# Reading a nanobody's interface with a Marinovum nuclease

An isoleucine projects from a strand of the target, a nuclease from Marinovum algicola, and three hydrophobic side chains of our starting nanobody gathered around it. The binding described here was inferred from computed structures, so neither the contacts nor the outcomes were measured.

The target sequence, which may be one domain of the protein: MNARKTILMTALTLCAGLPVAAAETLRGEIWAYVHPDDGYAEALDSVRVADQRVRLANIDNVQMSDRDARRALRAIDNSIGGKPAVCRITHIDGKGRLNGTCKIGQWDVGDILVKAGYAFHR

The starting nanobody: QVQLQESGGGSVQAGGSLTLSCAASGYTKKPYLQGWFRQAPGKENEGVAAIIIKNGVITYADSVKGRFTISRDNAKDTVYLRMNSLKPEDTAIYYCASKVRVSRGGYEKMYWGQGTQVTVSS

Structure prediction before any mutation:
Amino acid sequence: MNARKTILMTALTLCAGLPVAAAETLRGEIWAYVHPDDGYAEALDSVRVADQRVRLANIDNVQMSDRDARRALRAIDNSIGGKPAVCRITHIDGKGRLNGTCKIGQWDVGDILVKAGYAFHR
Amino acid sequence: QVQLQESGGGSVQAGGSLTLSCAASGYTKKPYLQGWFRQAPGKENEGVAAIIIKNGVITYADSVKGRFTISRDNAKDTVYLRMNSLKPEDTAIYYCASKVRVSRGGYEKMYWGQGTQVTVSS
Repeated sequence: MNARKTILMTALTLCAGLPVAAAETLRGEIWAYVHPDDGYAEALDSVRVADQRVRLANIDNVQMSDRDARRALRAIDNSIGGKPAVCRITHIDGKGRLNGTCKIGQWDVGDILVKAGYAFHR
Repeated sequence: QVQLQESGGGSVQAGGSLTLSCAASGYTKKPYLQGWFRQAPGKENEGVAAIIIKNGVITYADSVKGRFTISRDNAKDTVYLRMNSLKPEDTAIYYCASKVRVSRGGYEKMYWGQGTQVTVSS
């Protein structure tokens, strides 16, 4: 197997329709991420797509109480939950979290969370 | 419970190759993500490569793309890391890890191996 970015993109098959990015792209319905051991505030930097946690690499958490974070997670689900999303995975971090960026149509999910006041851009 | 055992580490000259193996036992549920991580002296743990088992999505750290390949033997629950063109900066303790869902609510647990030393000399 060849290097993901180099092989999939540079060995870009000249042929239209040969997807290079399938090995790094998750597609599926997006949901707020919640894990009982992570705390609600700490979950705000992540979403769940294709049954995987994806930490959004373009944002950082806003500090808030667990109560406010629970409210924020419900609001995120009400706003974007169930919509089809595409995530590009950039790496796995040393704690085992997949990191990447996600879009719903043309809209970056990190941008959505920042505009809603639940995150800030890193 | 779940036990992960790395093997295949050792000392090699720069430019050489090694293949690490990670044998697993004790799963009560199928893992959904497996990966390789490394920790060099004085550095934080770093994700090296990961594979999402259901859909085959693979990601690598930029520093190893084109040189390392993660693969899996589904029948044996064994994950491999083939490391080619090794450099002194690849020297580290290498760990395999697996994520398993431990409940119906999507809770996950990450199991880590004991680690195997890889040393690359100039």

Numbering runs sequentially along each chain, without an antibody scheme. That isoleucine was the target's I92, met by the binder's L33, F37 and A50. Nearby, CDR2 lay along the target's A23, E24 and L26, while CDR3 reached toward its H35, P36 and D51. Each trial made one change to the working design, meaning the best so far.

## 1. K30G

K30G, in CDR1, ranked higher and became the working design. Neither lysine nor glycine held a steady contact with the target. Elsewhere, the binder's Y32 settled against the target's D51 and its E108 formed a salt bridge with R48, while its K99 lost a hydrogen bond to the G96 backbone. Glycine allows unusual backbone angles, so the benefit may have come from letting the loop relax.

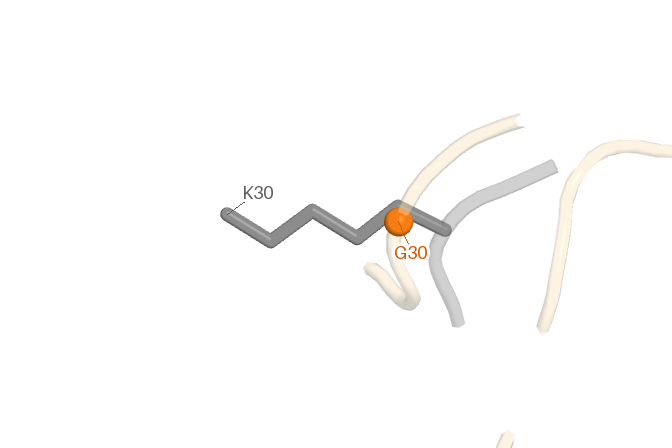
K30G, with no target residue near enough to draw; close-ups show the old side chain in gray, the new in orange and target residues in blue. Throughout, dashed lines are the polar contacts of just the one model drawn; the text follows the consensus of the predictions, so the two can differ.

## 2. Y107F

Y107F was predicted to be harmless but no better, so the tyrosine stayed. This CDR3 ring had rested on the target's P36, and phenylalanine covered both P36 and H35. Aromatic rings stack well against proline, and the hydroxyl apparently added little.

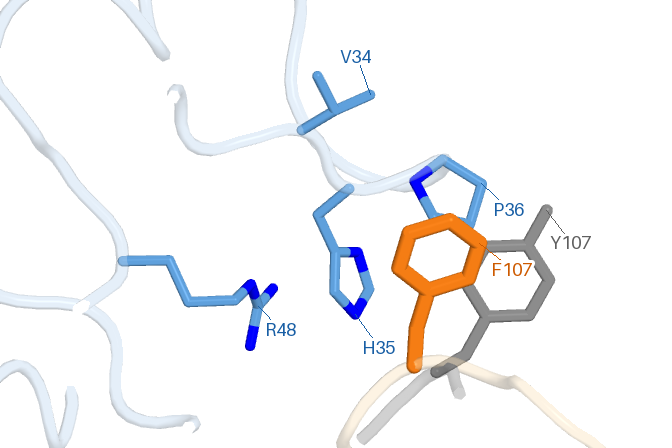
Y107F beside the target's V34, H35, P36 and R48.

## 3. V57Q

With V57Q, the design ranked far lower. Valine in CDR2 had nestled against the target's E24 and L26. Glutamine traded those contacts for a hydrogen bond to the T25 backbone, and the neighboring binder residue, I58, lost its backbone bond with A23. A compact, nonpolar side chain probably helped hold the two main chains together.

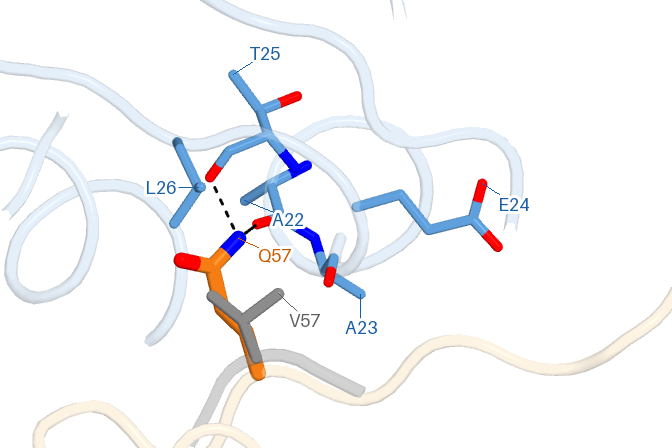
V57Q near target residues A22 to L26, with the old binder laid onto the new pose.

## 4. L33I

L33I was computed to be strongly unfavorable. Leucine in CDR1 had touched both I92 and L98 of the target, whereas isoleucine reached only L98. The binder's E108 also lost its salt bridge. These isomers are equally large, but isoleucine branches closer to the backbone, so shape was the likely problem.

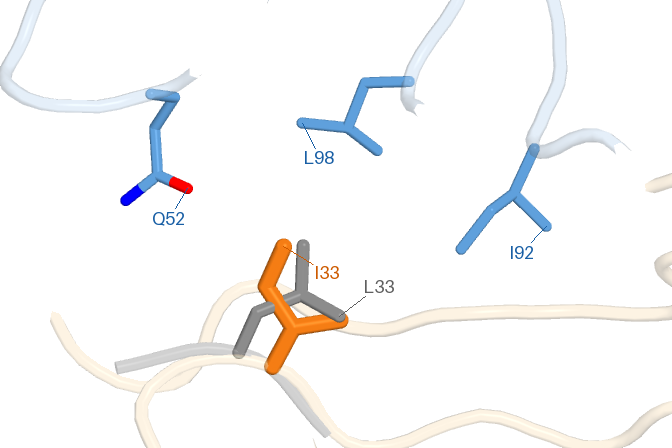
L33I with the target's Q52, I92 and L98.

## 5. M110H

The next change, M110H, was predicted to be very harmful. This CDR3 methionine had only grazed the target's G96, and histidine only grazed K95. Elsewhere, the binder's L33 came away from I92 and its E108 from R48. The faint direct contacts do not explain the penalty, though flexible methionine may have supported its neighbors better than a rigid, polar ring could.

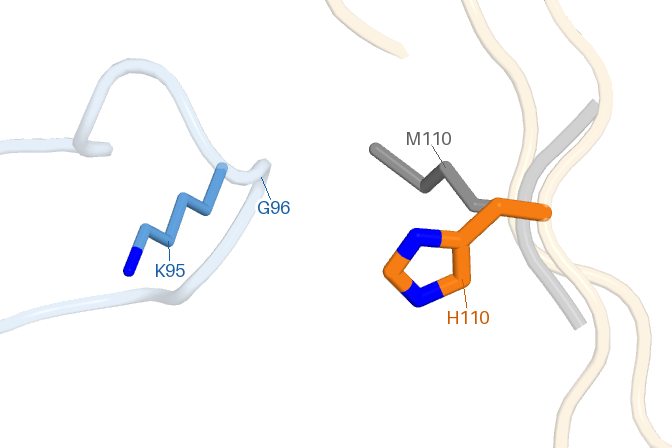
M110H near the target's K95 and G96.

## 6. K99V

K99V was predicted to bind much more weakly. The CDR3 lysine had brushed the target's Q52 and G96, while valine made no lasting contact. The nanobody moved on the target, separating its F37 from G94 and its I52 from L26. Lysine's reach or charge may have mattered more than its light contacts suggested.

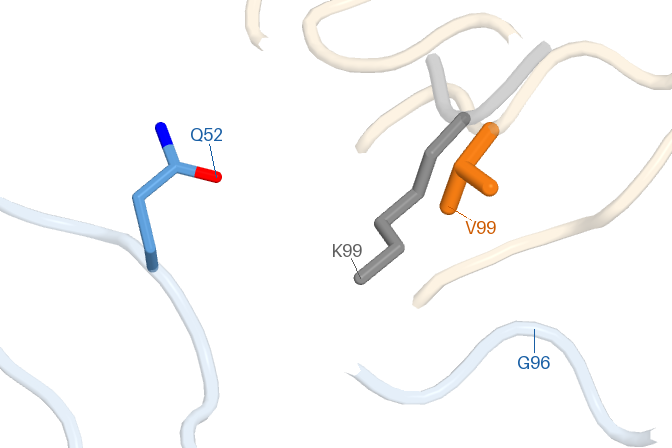
K99V with the target's Q52 and G96.

## 7. N55L

N55L left the ranking essentially unchanged and was not kept. Asparagine and leucine both skimmed the target's L26 and A50, suggesting that this CDR2 position was too peripheral for extra hydrophobicity to pay. The binder's K99 and R101 gained backbone partners in G96 and D51. Its E108 lost the salt bridge to R48, so that pairing did not appear indispensable.

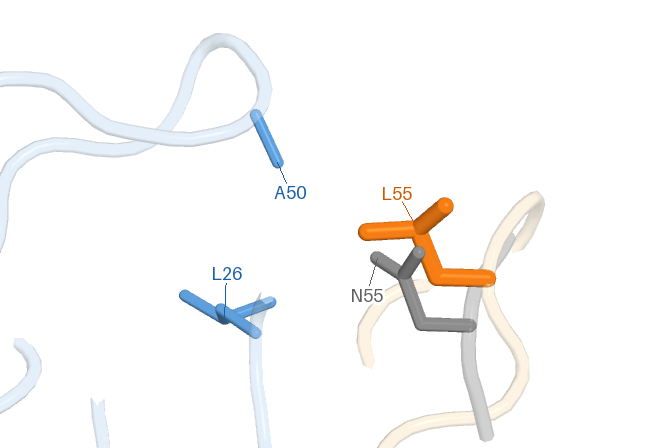
N55L beside the target's L26 and A50.

## 8. A50P

Changing the binder's alanine through A50P was computed to be highly unfavorable. Proline still touched the target's I92, but the nanobody sat differently: its I52 picked up E24 and I92, while F37 left I92 and L33 left L98. Proline restricts the backbone and cannot donate a backbone hydrogen bond, so it plausibly distorted the start of CDR2.

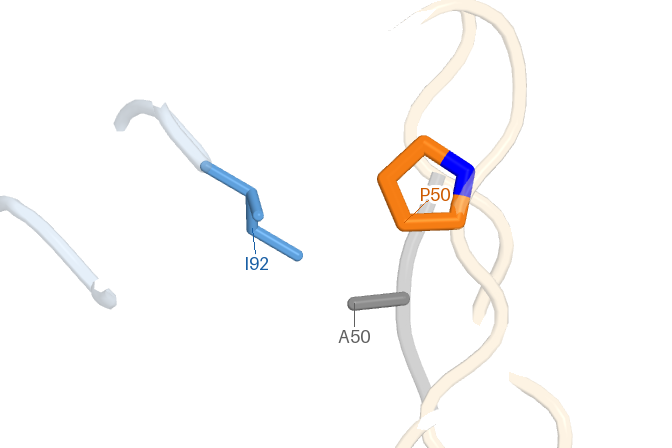
A50P against the target's I92.

## 9. E108W

E108W ranked lower. This CDR3 glutamate had leaned on the target's H35 and paired with R48. Tryptophan kept only the backbone hydrogen bond to H35, adding hydrogen bonds to D51 and contact with Q52. The binder also repositioned, taking its L33 off L98 and its A50 off I92. Making room for the large ring seemed to cost more than the new bonds returned.

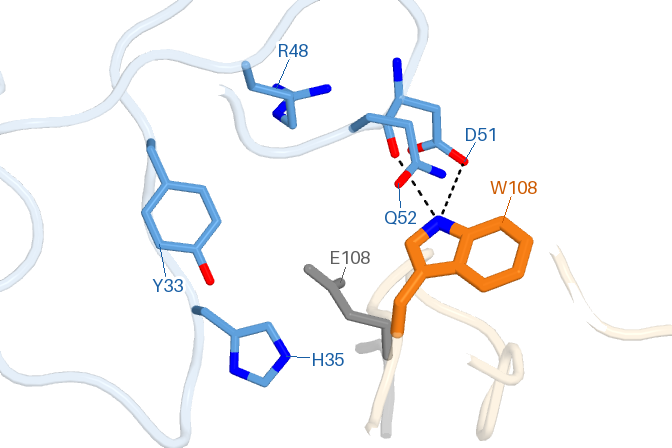
E108W among the target's Y33, H35, R48, D51 and Q52.

## 10. I58M

I58M was predicted to be neutral, and the working design stood. Both residues bonded to the target's A23 from backbone to backbone, an interaction that needs no particular CDR2 side chain. The binder's L33 lost contact with I92 here too, a warning against blaming that loss alone for earlier penalties.

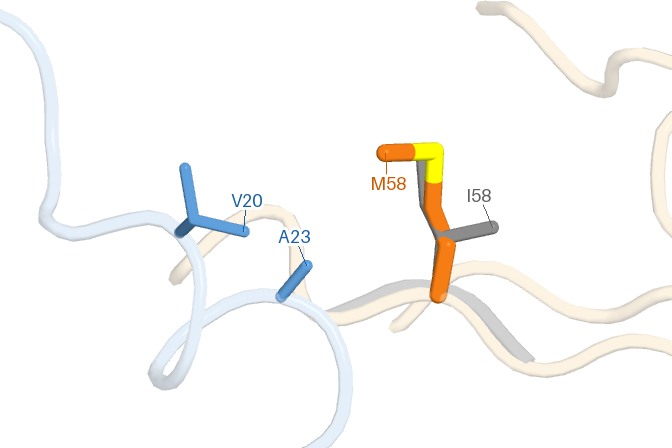
I58M near the target's V20 and A23.

## 11. T59V

T59V ranked about level and was not carried forward. Threonine in CDR2 had fitted against the target's I89 and H91 and hydrogen bonded to the backbone of T90 and H91. Valine, almost the same shape but without a hydroxyl, kept the packing and gave up the bonds. Those bonds therefore looked dispensable.

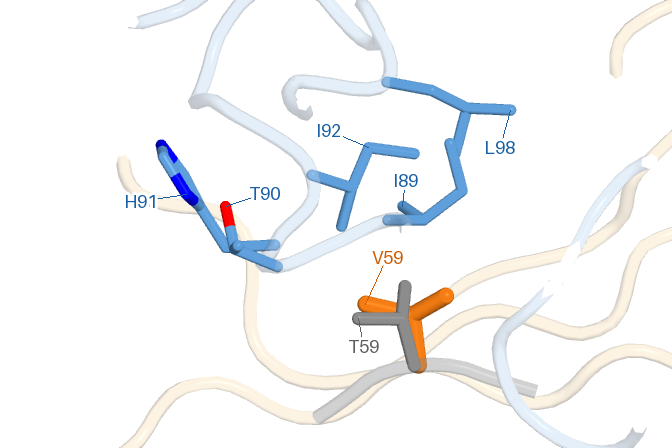
T59V beside target residues I89 to I92 and L98.

## 12. T59S

T59S, at the same position, was predicted to be severely harmful. Serine retained a hydroxyl but made neither the hydrogen bonds nor the close packing, merely brushing target residues I89 to I92. Together with valine, this suggested that the site needed a branched side chain to fill it, and that a hydroxyl alone could not compensate.

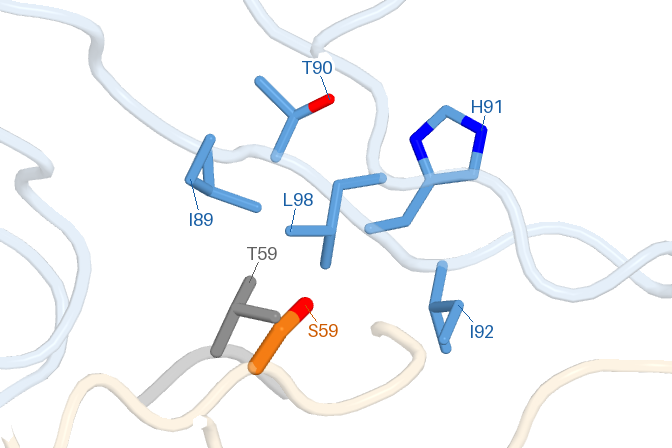
T59S beside target residues I89 to I92 and L98.

## 13. K99Y

K99Y ranked far below the working design. Lysine had lain lightly against the target's Q52 and G96, but with tyrosine the prediction found no reliable placement for the nanobody, leaving no new contacts to interpret. Like valine, tyrosine lacks lysine's flexible chain and positive charge, and either loss could have mattered.

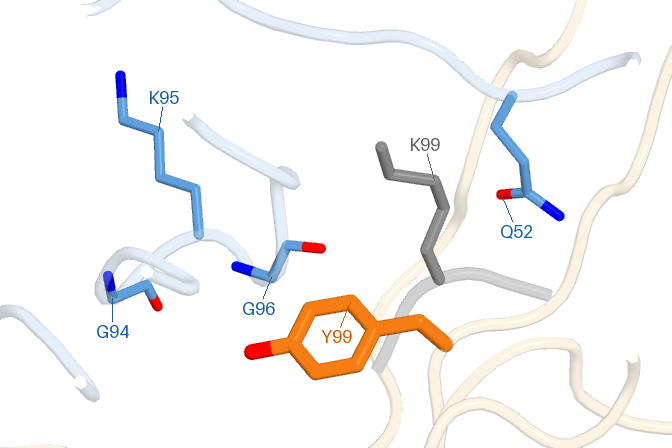
K99Y near the target's Q52, G94, K95 and G96.

## 14. Y32L

Y32L was predicted to be helpful and joined K30G in the working design. The CDR1 tyrosine had pressed against the target's D51 and Q52. Leucine gave up that packing but preserved the backbone hydrogen bond to Q52. The contacts alone do not account for the gain, although a smaller side chain may have eased crowding at this polar turn.

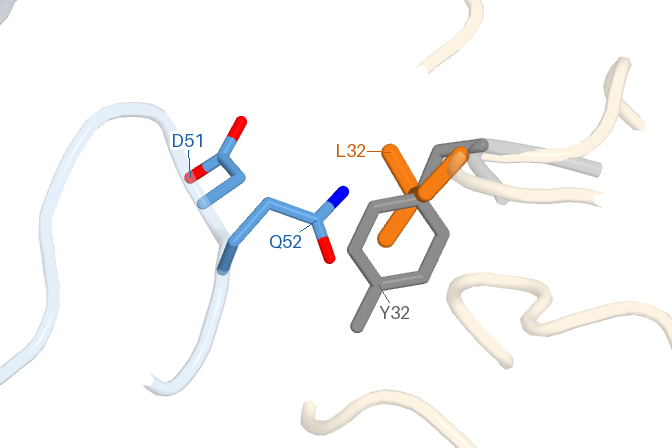
Y32L with the target's D51 and Q52.

## 15. I58K

I58K was computed to be harmless, with no advantage that would displace isoleucine. The backbone bond to the target's A23 survived, as it had with methionine. Tolerance of even a charged residue strengthened the inference that this position worked through its main chain.

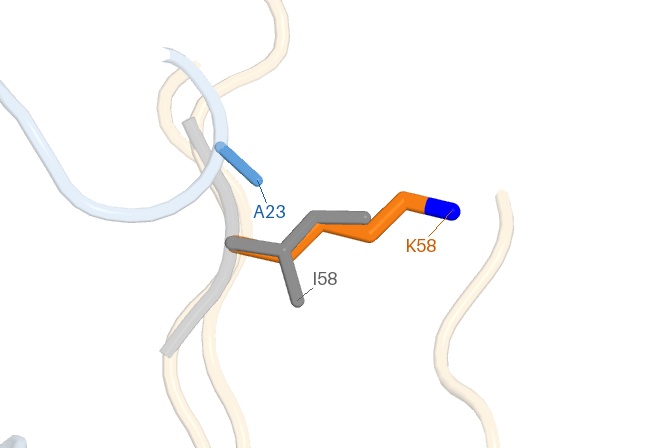
I58K beside the target's A23.

## 16. K99R

K99R was predicted to bind more weakly, so lysine remained. In the working design it now hydrogen bonded to the target's Q52. Arginine bonded to the G96 backbone instead, and the binder's E108 lost its packing against H35. Positive charge alone was apparently insufficient: considering valine and tyrosine as well, lysine's length and slender shape seemed to suit this space best.

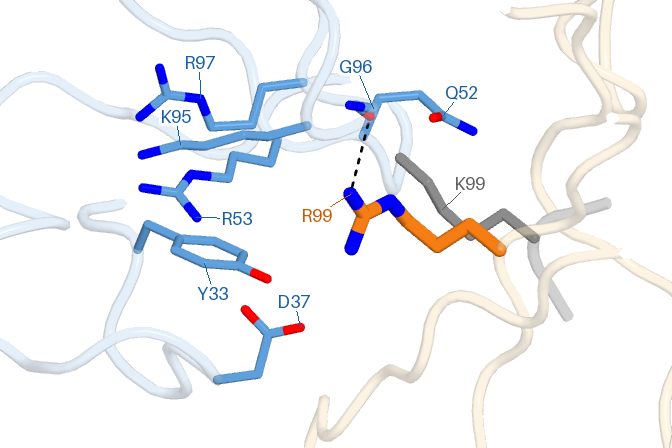
K99R among the target's Y33, D37, Q52, R53, K95, G96 and R97.

## What this target wants from a binder

The best design carried K30G and Y32L. It ranked far higher than the start, and its interface was predicted with confidence.

The final sequence: QVQLQESGGGSVQAGGSLTLSCAASGYTKGPLLQGWFRQAPGKENEGVAAIIIKNGVITYADSVKGRFTISRDNAKDTVYLRMNSLKPEDTAIYYCASKVRVSRGGYEKMYWGQGTQVTVSS

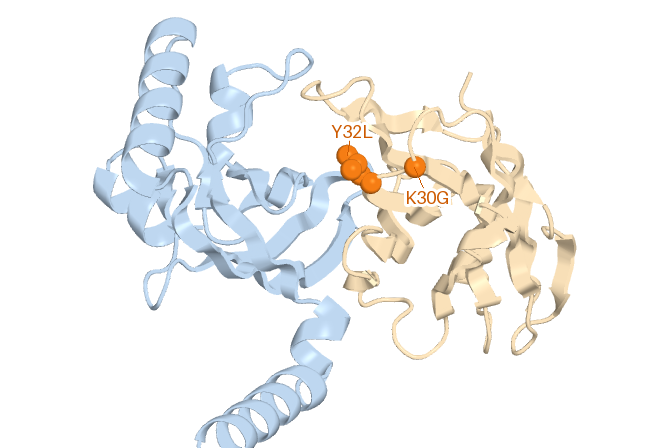
The final complex, with the target in pale blue, the binder in pale orange and the side chains that differ from the start as orange spheres.

The predictions favored a closely fitted hydrophobic center. The binder's L33, F37, A50 and I52 covered the target's I92 and L98, with leucine preferred to isoleucine at 33 and alanine to proline at 50. Beside them, CDR2 was best served by compact, branched side chains: valine at 57 against E24, and threonine or valine at 59 against I89 and H91. Position 58 supplied a backbone bond to A23 and accepted varied side chains, while 55 accepted asparagine or leucine.

Around that center, the predictions favored lysine at 99 for the target's Q52, an aromatic ring at 107 for H35 and P36, glutamate over tryptophan at 108 near R48, and methionine over histidine at 110. The binder's R101 and K65 formed salt bridges with D51 and E24, and its N45 bonded to the G94 backbone, but these three, like F37 and I52, were never varied. In CDR1, glycine at 30 and leucine at 32 were preferred to their bulkier predecessors.

The models argued against reshaping the hydrophobic center, putting glutamine at 57, shrinking 59 to serine or replacing lysine at 99. New hydrogen bonds did not rescue changes that disturbed the surrounding fit, and a faint contact was no guarantee that a position was free to change.